# Side-chain edits in a nanobody against ribosomal protein eL30

The target is the archaeal large ribosomal subunit protein eL30: MNREDIRKELKKILNTGKVYYGVKQARKAIDRGEAKLIIVADNCPEKEEVQNWNIPKIMFDGDGIELGALCGKPFNVSVLTIVDEGEGRLLRMVK

The starting binder is a nanobody, numbered sequentially rather than by an antibody scheme: QVQLVESGGGSVQAGGSLRLSCAASGSTSNILTMGWFRQAPGKEREGVAALIISKGRKYYANSVKGRFTVSLDNAKNTVYLQMNSLKPEDTALYYCAASLFYLFRGLRPREYNYWGQGTQVTVSA

Here is the predicted structure of the unmutated complex.
């Protein structure tokens, strides 16, 4: 799987599913049992914590500005939490 | 809580072969990607090979493609780097690395959290 494949699947998820932005929202989603998949920017400050979460985890091939831009956001996104893939199939592609 | 120990380094003439081993211990069931890196004196550490464990996908630096092969013995928690047709340019300290993240290529050092101490490979002309 390459960057373009993950980009296409993320776009489907963003358009048809449900996601949360940021490490604080990720922690809450995990506590509520909603988190299905975590995407982490390669410069995420909380990487040590994130690696220990018991949720499938992908490291995005780019920093938080790049991940934010992919999500259509004007701000840094260090952690993206996927709650519902909608029409996306990213979890199957990484398992 | 992953420990990595490399072995198998040594000296060999150009054209020869070596097999590096990396024994993993600790919380190894959480490892999703294993990588081999190398660093020559005065140079930055560079990716050599990576293995995405769940899919069995392998990636290689262009400079070693066709000559090096990464593989995993799951029963021994050991990853190998078979190095054939060695060149003097392959001389370096070789490191094993592990990541608890799924990685797309796995050839960038900052993608890895656990590192071995390295094993020296020296290839004479």
């Amino acid at each position: 799987m390459n960057r373009e494949d993950i980009r296409k699947e993320l776009k489907k998820i963003l358009n048809t599913g449900k996601v949360y932005y940021g490490v604080k929202q990720a922690r809450k989603a995990i506590d509520r049992g909603e988190a299905k998949l975590i995407i982490v920017a390669d410069n995420c400050p909380e990487k040590e914590e994130v690696q220990n979460w018991n949720i499938p985890k992908i490291m995005f091939d780019g920093d938080g500005i790049e991940l934010g831009a992919l999500c259509g956001k004007p701000f840094n996104v260090s952690v993206l939490t996927i709650v519902d893939e909608g029409e996306g199939r990213l979890l199957r592609m990484v398992k | 809580q992953v420990q990595l120990v490399e072995s198998g380094g040594g000296s060999v003439q150009a054209g020869g072969s070596l097999r590096l081993s990396c024994a993993a211990s600790g919380s190894t069931s959480n490892i999703l990607t294993m990588g081999w890196f190398r660093q020559a004196p005065g140079k930055e550490r560079e990716g050599v090979a990576a293995l995405i464990i769940s899919k069995g996908r392998k990636y290689y630096a262009n400079s070693v493609k066709g000559r090096f092969t990464v593989s995993l013995d799951n029963a021994k928690n050991t990853v190998y780097l078979q190095m054939n047709s060695l060149k003097p340019e392959d001389t370096a300290l070789y490191y094993c690395a592990a990541s608890l993240f799924y990685l797309f290529r796995g050839l960038r050092p900052r993608e890895y959290n656990y590192w071995g101490q390295g094993t020296q490979v020296t290839v004479s002309a």

All structures and binding effects described here are computed predictions that only experiments could confirm.

(1) The first variant changes the binder's Lys55 to Thr, Leu100 to Asn and Tyr102 to Val. Predicted binding is weaker than for the starting design, which remains the reference, meaning the best design so far. In CDR2, Lys55 packs against the target's Lys95 and hydrogen-bonds to its backbone, whereas the shorter Thr only grazes it. In CDR3, Asn100 still rests on the target's Gln51, but Val102 gives up tyrosine's contact with the target's Met1. The effects of the edits cannot be separated here.

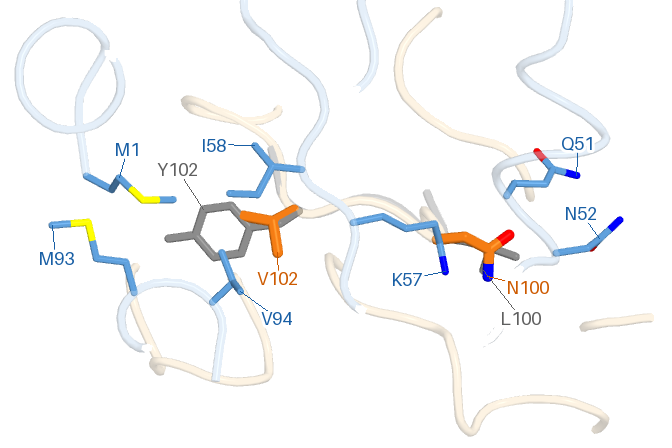
Tyr102 to Val and Leu100 to Asn near the target's Met1, Gln51 and Ile58, with old side chains gray, new ones orange and target residues blue. Each close-up shows one of several predicted models, with close polar atoms joined by dashes; the discussion ignores those that don't recur across predictions.

(2) Tyr102 to Val, made alone, is predicted to impair binding. Valine preserves the backbone hydrogen bonds to Lys57 and Met59 in a strand of the target, and still packs against the target's Ile58 and Val94. It no longer reaches Met1, however, and that lost packing may account for the cost in this setting.

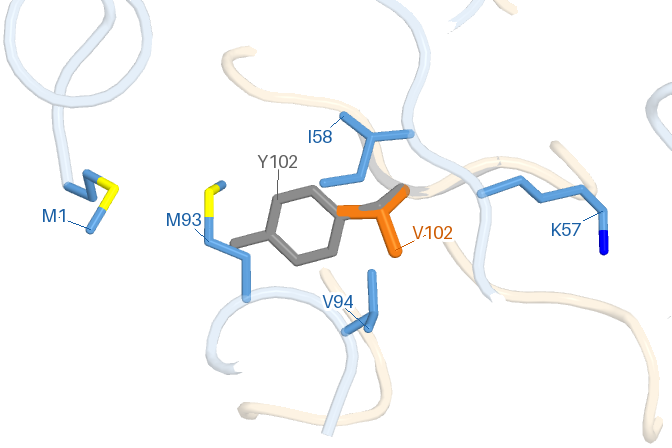
Tyr102 to Val beside the target's Met1, Lys57, Ile58 and Val94.

(3) With Ser99 to Thr and Tyr102 to Val together, predicted binding is much weaker. Neither Ser nor Thr at CDR3 position 99 makes lasting contact with the target. Val102 keeps its backbone bonds but now packs only on the target's Val94, and the binder's Lys55 stops packing on the target's Lys95. Threonine's extra methyl group may shift the loop enough to compound the loss at 102.

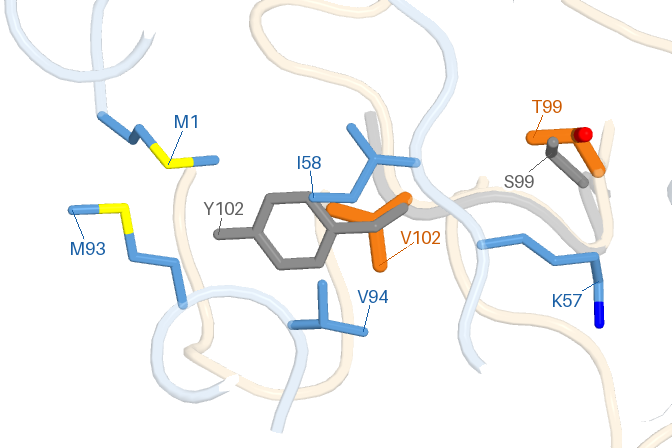
Ser99 to Thr and Tyr102 to Val, with the target's Met1, Ile58 and Val94.

(4) Ser99 to Thr on its own gives weaker predicted binding. The residue still has no lasting contact with the target, yet the binder's Ser54 loses its hydrogen bond to the backbone of the target's Val94. The effect appears indirect, perhaps because a branched side chain alters how the loops sit.

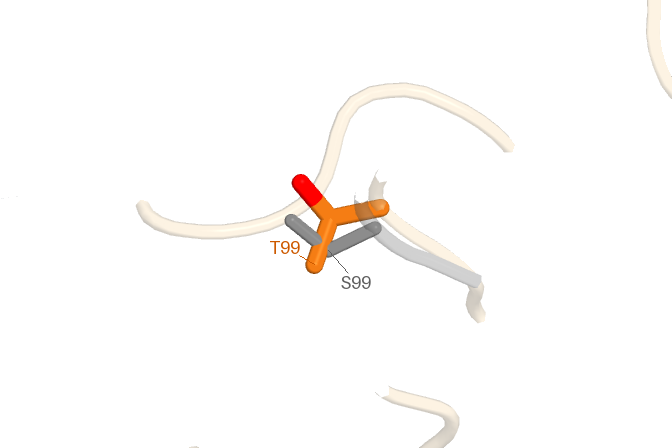
Ser99 to Thr, with no target residue near enough to be drawn.

(5) Pairing Lys55 to Thr with Tyr102 to Val is predicted to impair binding. Thr55 loses lysine's hold on the target's Lys95 and merely brushes Met93, while Val102 again falls short of Met1. The binder's Phe104 gains packing on the target's Met93, but its Asn113 leaves the target's Gln51. The new contact seems insufficient to offset the losses.

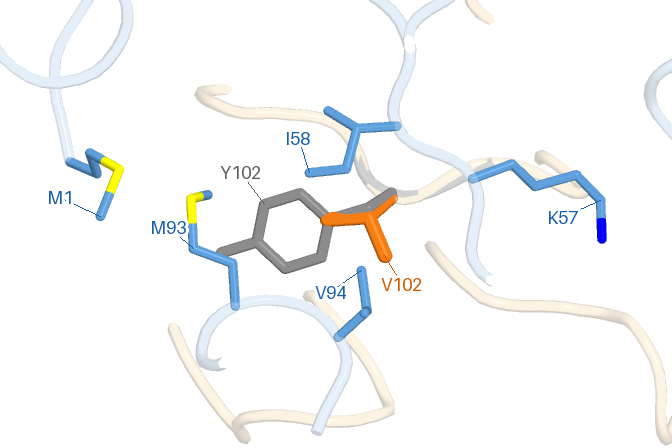
Tyr102 to Val among the target's Met1, Ile58, Met93 and Val94.

(6) This variant combines Tyr59 to Leu, Tyr102 to Trp and Arg110 to Lys, and its predicted binding is weaker. Leu59 loses a faint contact with the target's Met1, and the larger Trp102 packs on the target's Ile6 instead of Met1. Lys110 retains the salt bridge to the target's Asp42 but drops a backbone-mediated hydrogen bond to Lys47. The binder's Lys55 also releases the target's Lys95, so the decline has several possible sources.

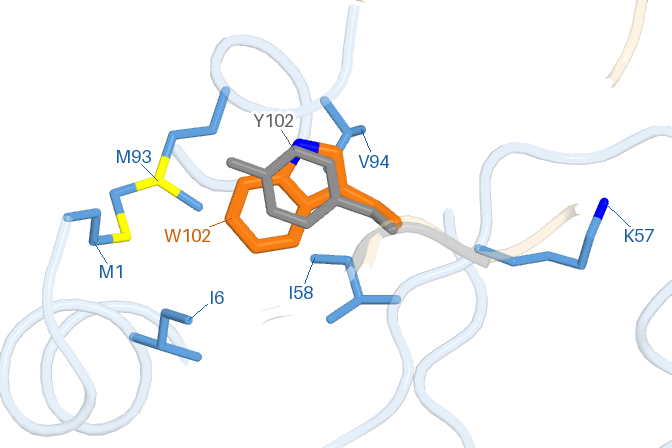
Tyr102 to Trp near the target's Met1, Ile6, Ile58 and Val94.

(7) Leu32 to Tyr and Tyr102 to Asn are together predicted to impair binding severely. No reliable bound arrangement emerges, so only the old contacts can guide an explanation. Leu32, in CDR1, just reaches the target's Lys57, while Tyr102 lies against its nonpolar Met1, Ile58 and Val94. A small polar amide may suit that patch poorly, or the added bulk at 32 may be the problem.

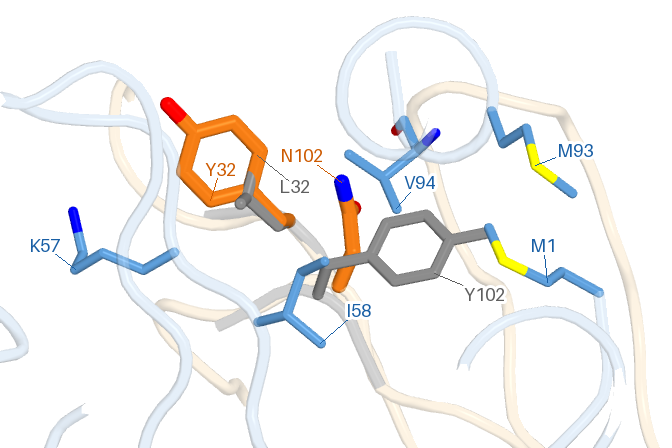
Leu32 to Tyr and Tyr102 to Asn, laid onto the reference pose near the target's Met1, Lys57, Ile58 and Val94.

(8) Predicted binding is stronger with Glu111 to Asp and Asn113 to Ala, both in CDR3, and this variant becomes the reference. Glu111 sits near the target's similarly charged Asp61. The shorter Asp instead forms a salt bridge with the target's Lys47, although it now lies near Asp42, and Ala113 keeps the packing on Gln51. Elsewhere, the binder's Asn30 gains a hydrogen bond to the target's Asn54, and Ser54 takes over from Lys55 in packing on the target's Lys95. Better charge pairing may contribute, but neither edit is tested alone.

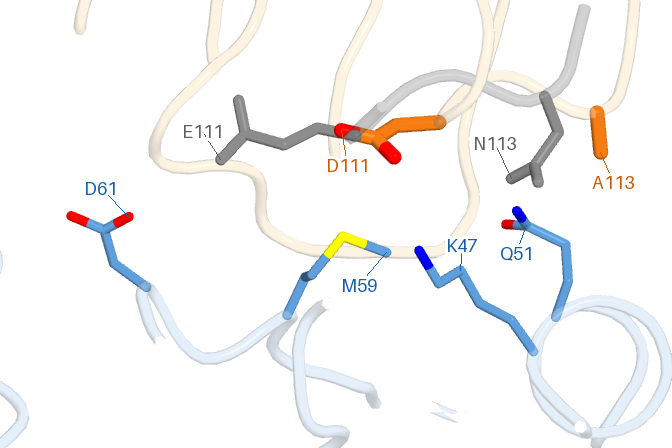
Glu111 to Asp and Asn113 to Ala, with the target's Lys47, Gln51, Met59 and Asp61.

(9) Changing Arg57 to Ser, Phe101 to Ile and Ala113 to His makes predicted binding much weaker, and leaves no dependable model of the complex. In the reference, Arg57 in CDR2 hydrogen-bonds to the backbone of the target's Met1, and Ala113 rests on Gln51. Phe101 nestles among the target's Val40, Lys47, Val50, Gln51, Lys57 and Met59. Isoleucine may fill that pocket less well than a flat ring, though the other edits could also be responsible.

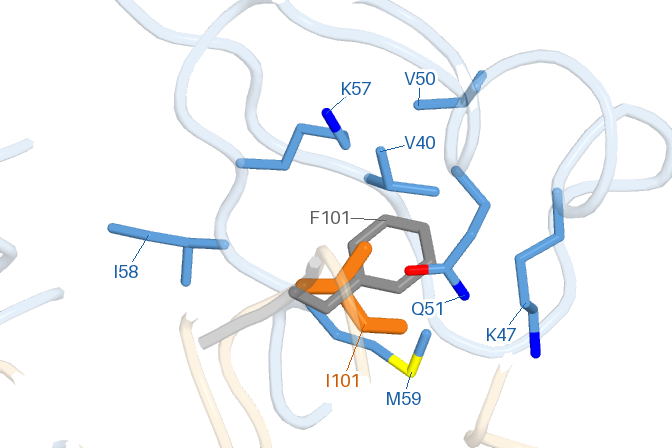
Phe101 to Ile, laid onto the reference pose among the target's Val40, Val50, Lys57 and Met59.

(10) The edits Asn30 to Gln, Tyr102 to Gln and Arg105 to Lys are predicted to impair binding greatly. Gln102 retains the packing and strand pairing of tyrosine, trading a hydrogen bond to the target's Met1 backbone for one to Met93. Gln30 loses the hydrogen bond to the target's Asn54, and Lys105 loses arginine's salt bridges to Asp42 and Asp61. Positive charge alone may be insufficient at 105, where arginine's broad guanidinium group can span neighboring carboxylates.

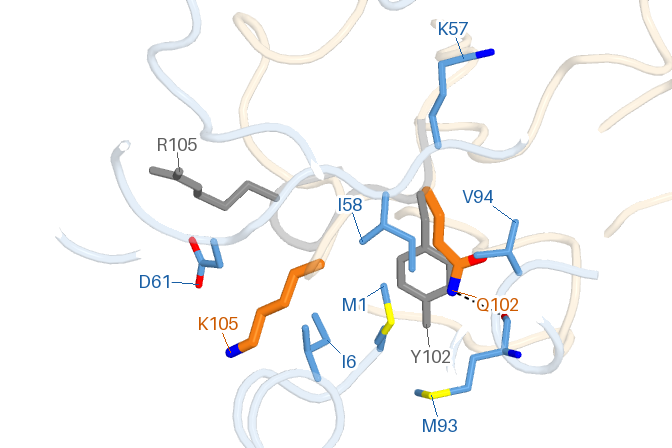
Tyr102 to Gln and Arg105 to Lys, with the target's Met1, Ile58, Asp61 and Met93.

(11) For Lys55 to Phe, Ser99 to Leu and Arg105 to Asn, predicted binding is far weaker. The variant cannot be placed on the target with confidence. In the reference, Lys55 hardly meets the target's Lys95, but Ser99 now hydrogen-bonds to Gln51 and Arg105 pairs with Asp42 and Asp61. Leucine has no hydroxyl and asparagine no charge, so losing these polar contacts is a plausible cause.

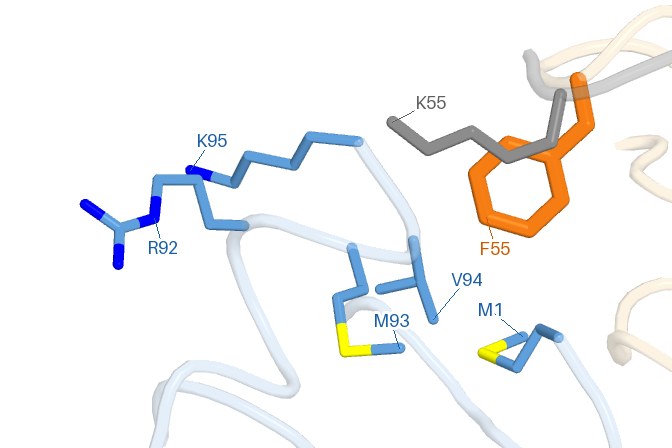
Lys55 to Phe beside the target's Arg92, Met93, Val94 and Lys95.

(12) Leu100 to Asn, Tyr102 to Val and Phe104 to Val are jointly predicted to improve binding, and all three pass into the new reference. Asn100 packs on the target's Gln51 and hydrogen-bonds to its backbone. Val102 lacks tyrosine's hydrogen bond to the target's Met1, but this time packs on it as well as on Ile58 and Val94. Val104 trades the target's Asn2 and Arg3 for Met1 while keeping Ile6 and Asp61. The binder's Asp111 loses its salt bridge to Lys47. Since Val102 was unfavorable in earlier settings, its value appears to depend on its surroundings, with two compact side chains perhaps letting the loop settle against Met1.

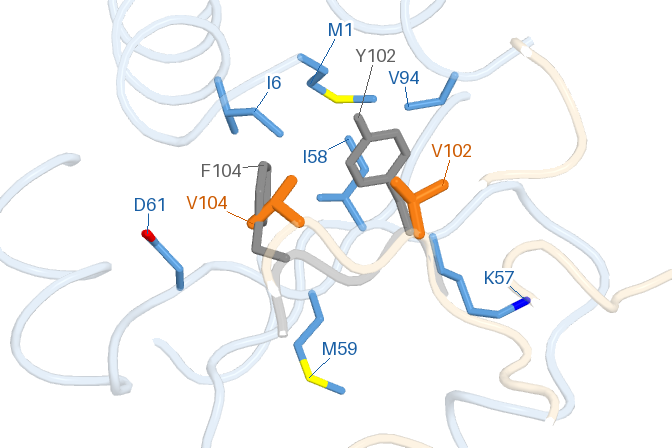
Tyr102 to Val and Phe104 to Val, with the target's Met1, Ile6, Ile58 and Val94.

(13) Arg110 to Glu leaves predicted binding about the same, and the edit is not kept. The salt bridge to the target's Asp42 disappears, and Glu110 makes no lasting contact. The binder's Asp111 also ceases to lie near Asp42, so relief of that repulsion may balance the lost attraction.

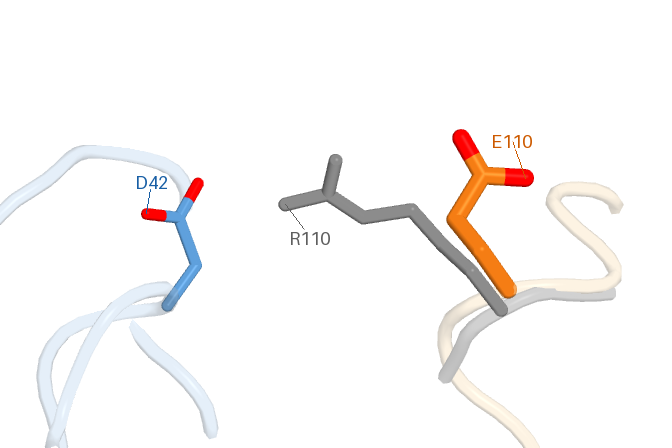
Arg110 to Glu near the target's Asp42.

(14) After the single edit Asn100 to Gln, predicted binding is much weaker. Glutamine still packs on the target's Gln51 but no longer hydrogen-bonds to its backbone. The two side chains carry the same amide, which suggests that one extra methylene group puts it out of position in this version of the loop.

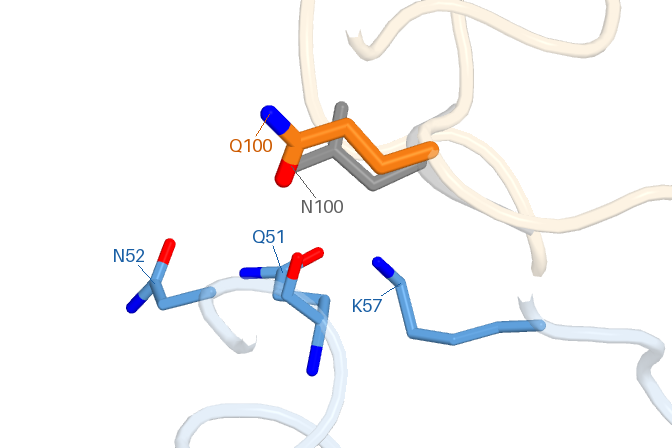
Asn100 to Gln beside the target's Gln51, Asn52 and Lys57.

(15) Phe101 to Tyr with Leu103 to Met is predicted to impair binding sharply, and no trustworthy complex is obtained. In the reference, both residues pack on the target's Met59, with Phe101 also against Val40 and Val50. A hydroxyl may be hard to accommodate in that largely nonpolar pocket, though the more flexible Met103 cannot be ruled out as a cause.

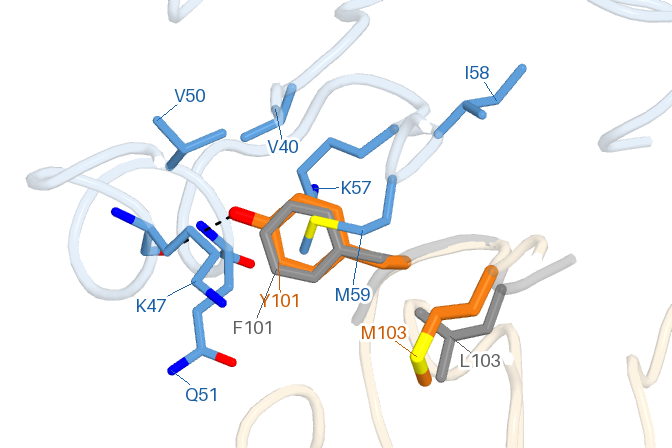
Phe101 to Tyr and Leu103 to Met, laid onto the reference pose near the target's Val40, Val50 and Met59.

(16) Arg57 to Ile gives stronger predicted binding and is carried into the reference. Both residues pack on the target's Met1, so the contacts do not explain the gain. A compact nonpolar side chain may simply suit methionine better than a long charged one.

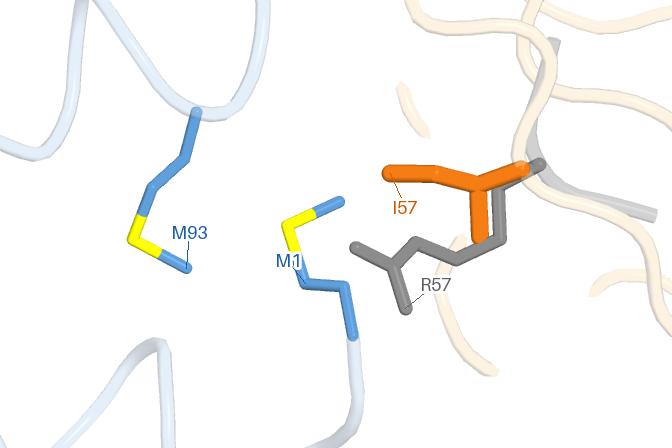
Arg57 to Ile next to the target's Met1 and Met93.

(17) Changing the binder's Tyr59 to Asn is predicted to impair binding, so the reference stands. This CDR2 tyrosine hydrogen-bonds to the backbone of the target's Met1, and asparagine, probably too short, makes no lasting contact. The binder's Val104 also shifts from the target's Ile6 to Asn2.

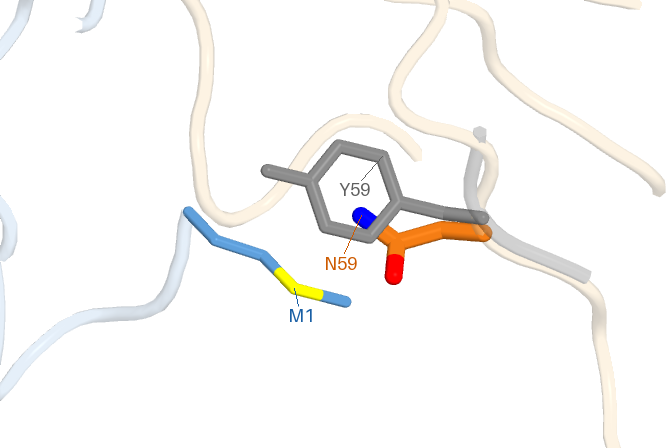
Tyr59 to Asn near the target's Met1.

The best design overall is variant 16, which carries Arg57 to Ile, Leu100 to Asn, Tyr102 to Val, Phe104 to Val, Glu111 to Asp and Asn113 to Ala. Its interface is modelled with confidence, and its predicted binding is much stronger than at the start.

Its sequence is: QVQLVESGGGSVQAGGSLRLSCAASGSTSNILTMGWFRQAPGKEREGVAALIISKGIKYYANSVKGRFTVSLDNAKNTVYLQMNSLKPEDTALYYCAASNFVLVRGLRPRDYAYWGQGTQVTVSA

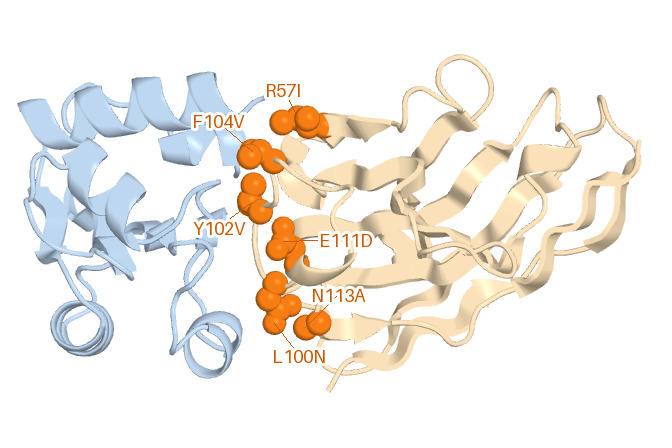
The final complex, with the target pale blue, the binder pale orange and side chains that differ from the start as orange spheres.

Against this target, the predictions favor a CDR3 that pairs through the backbone of residue 102 with the target's Lys57 and Met59. Beside that pairing, they favor Phe101 in the pocket formed by the target's Val40, Val50 and Met59, Leu103 on Met59, and a short amide at 100 to reach the backbone of Gln51. The target's Met1 is best served by compact nonpolar residues at binder positions 57, 102 and 104, together with a hydrogen bond from Tyr59. Arginines at 105 and 108 meet the target's Asp42, while the positive charge at 110 appears dispensable. Ser54 and Lys55 hold the backbone of the target's final helix.

The predictions disfavor Thr at 99, Gln at 100, Asn at 59, and Val at 102 without its accompanying edits. Replacing Phe101 or Arg105 also looks risky, although those positions were only changed in combination with others.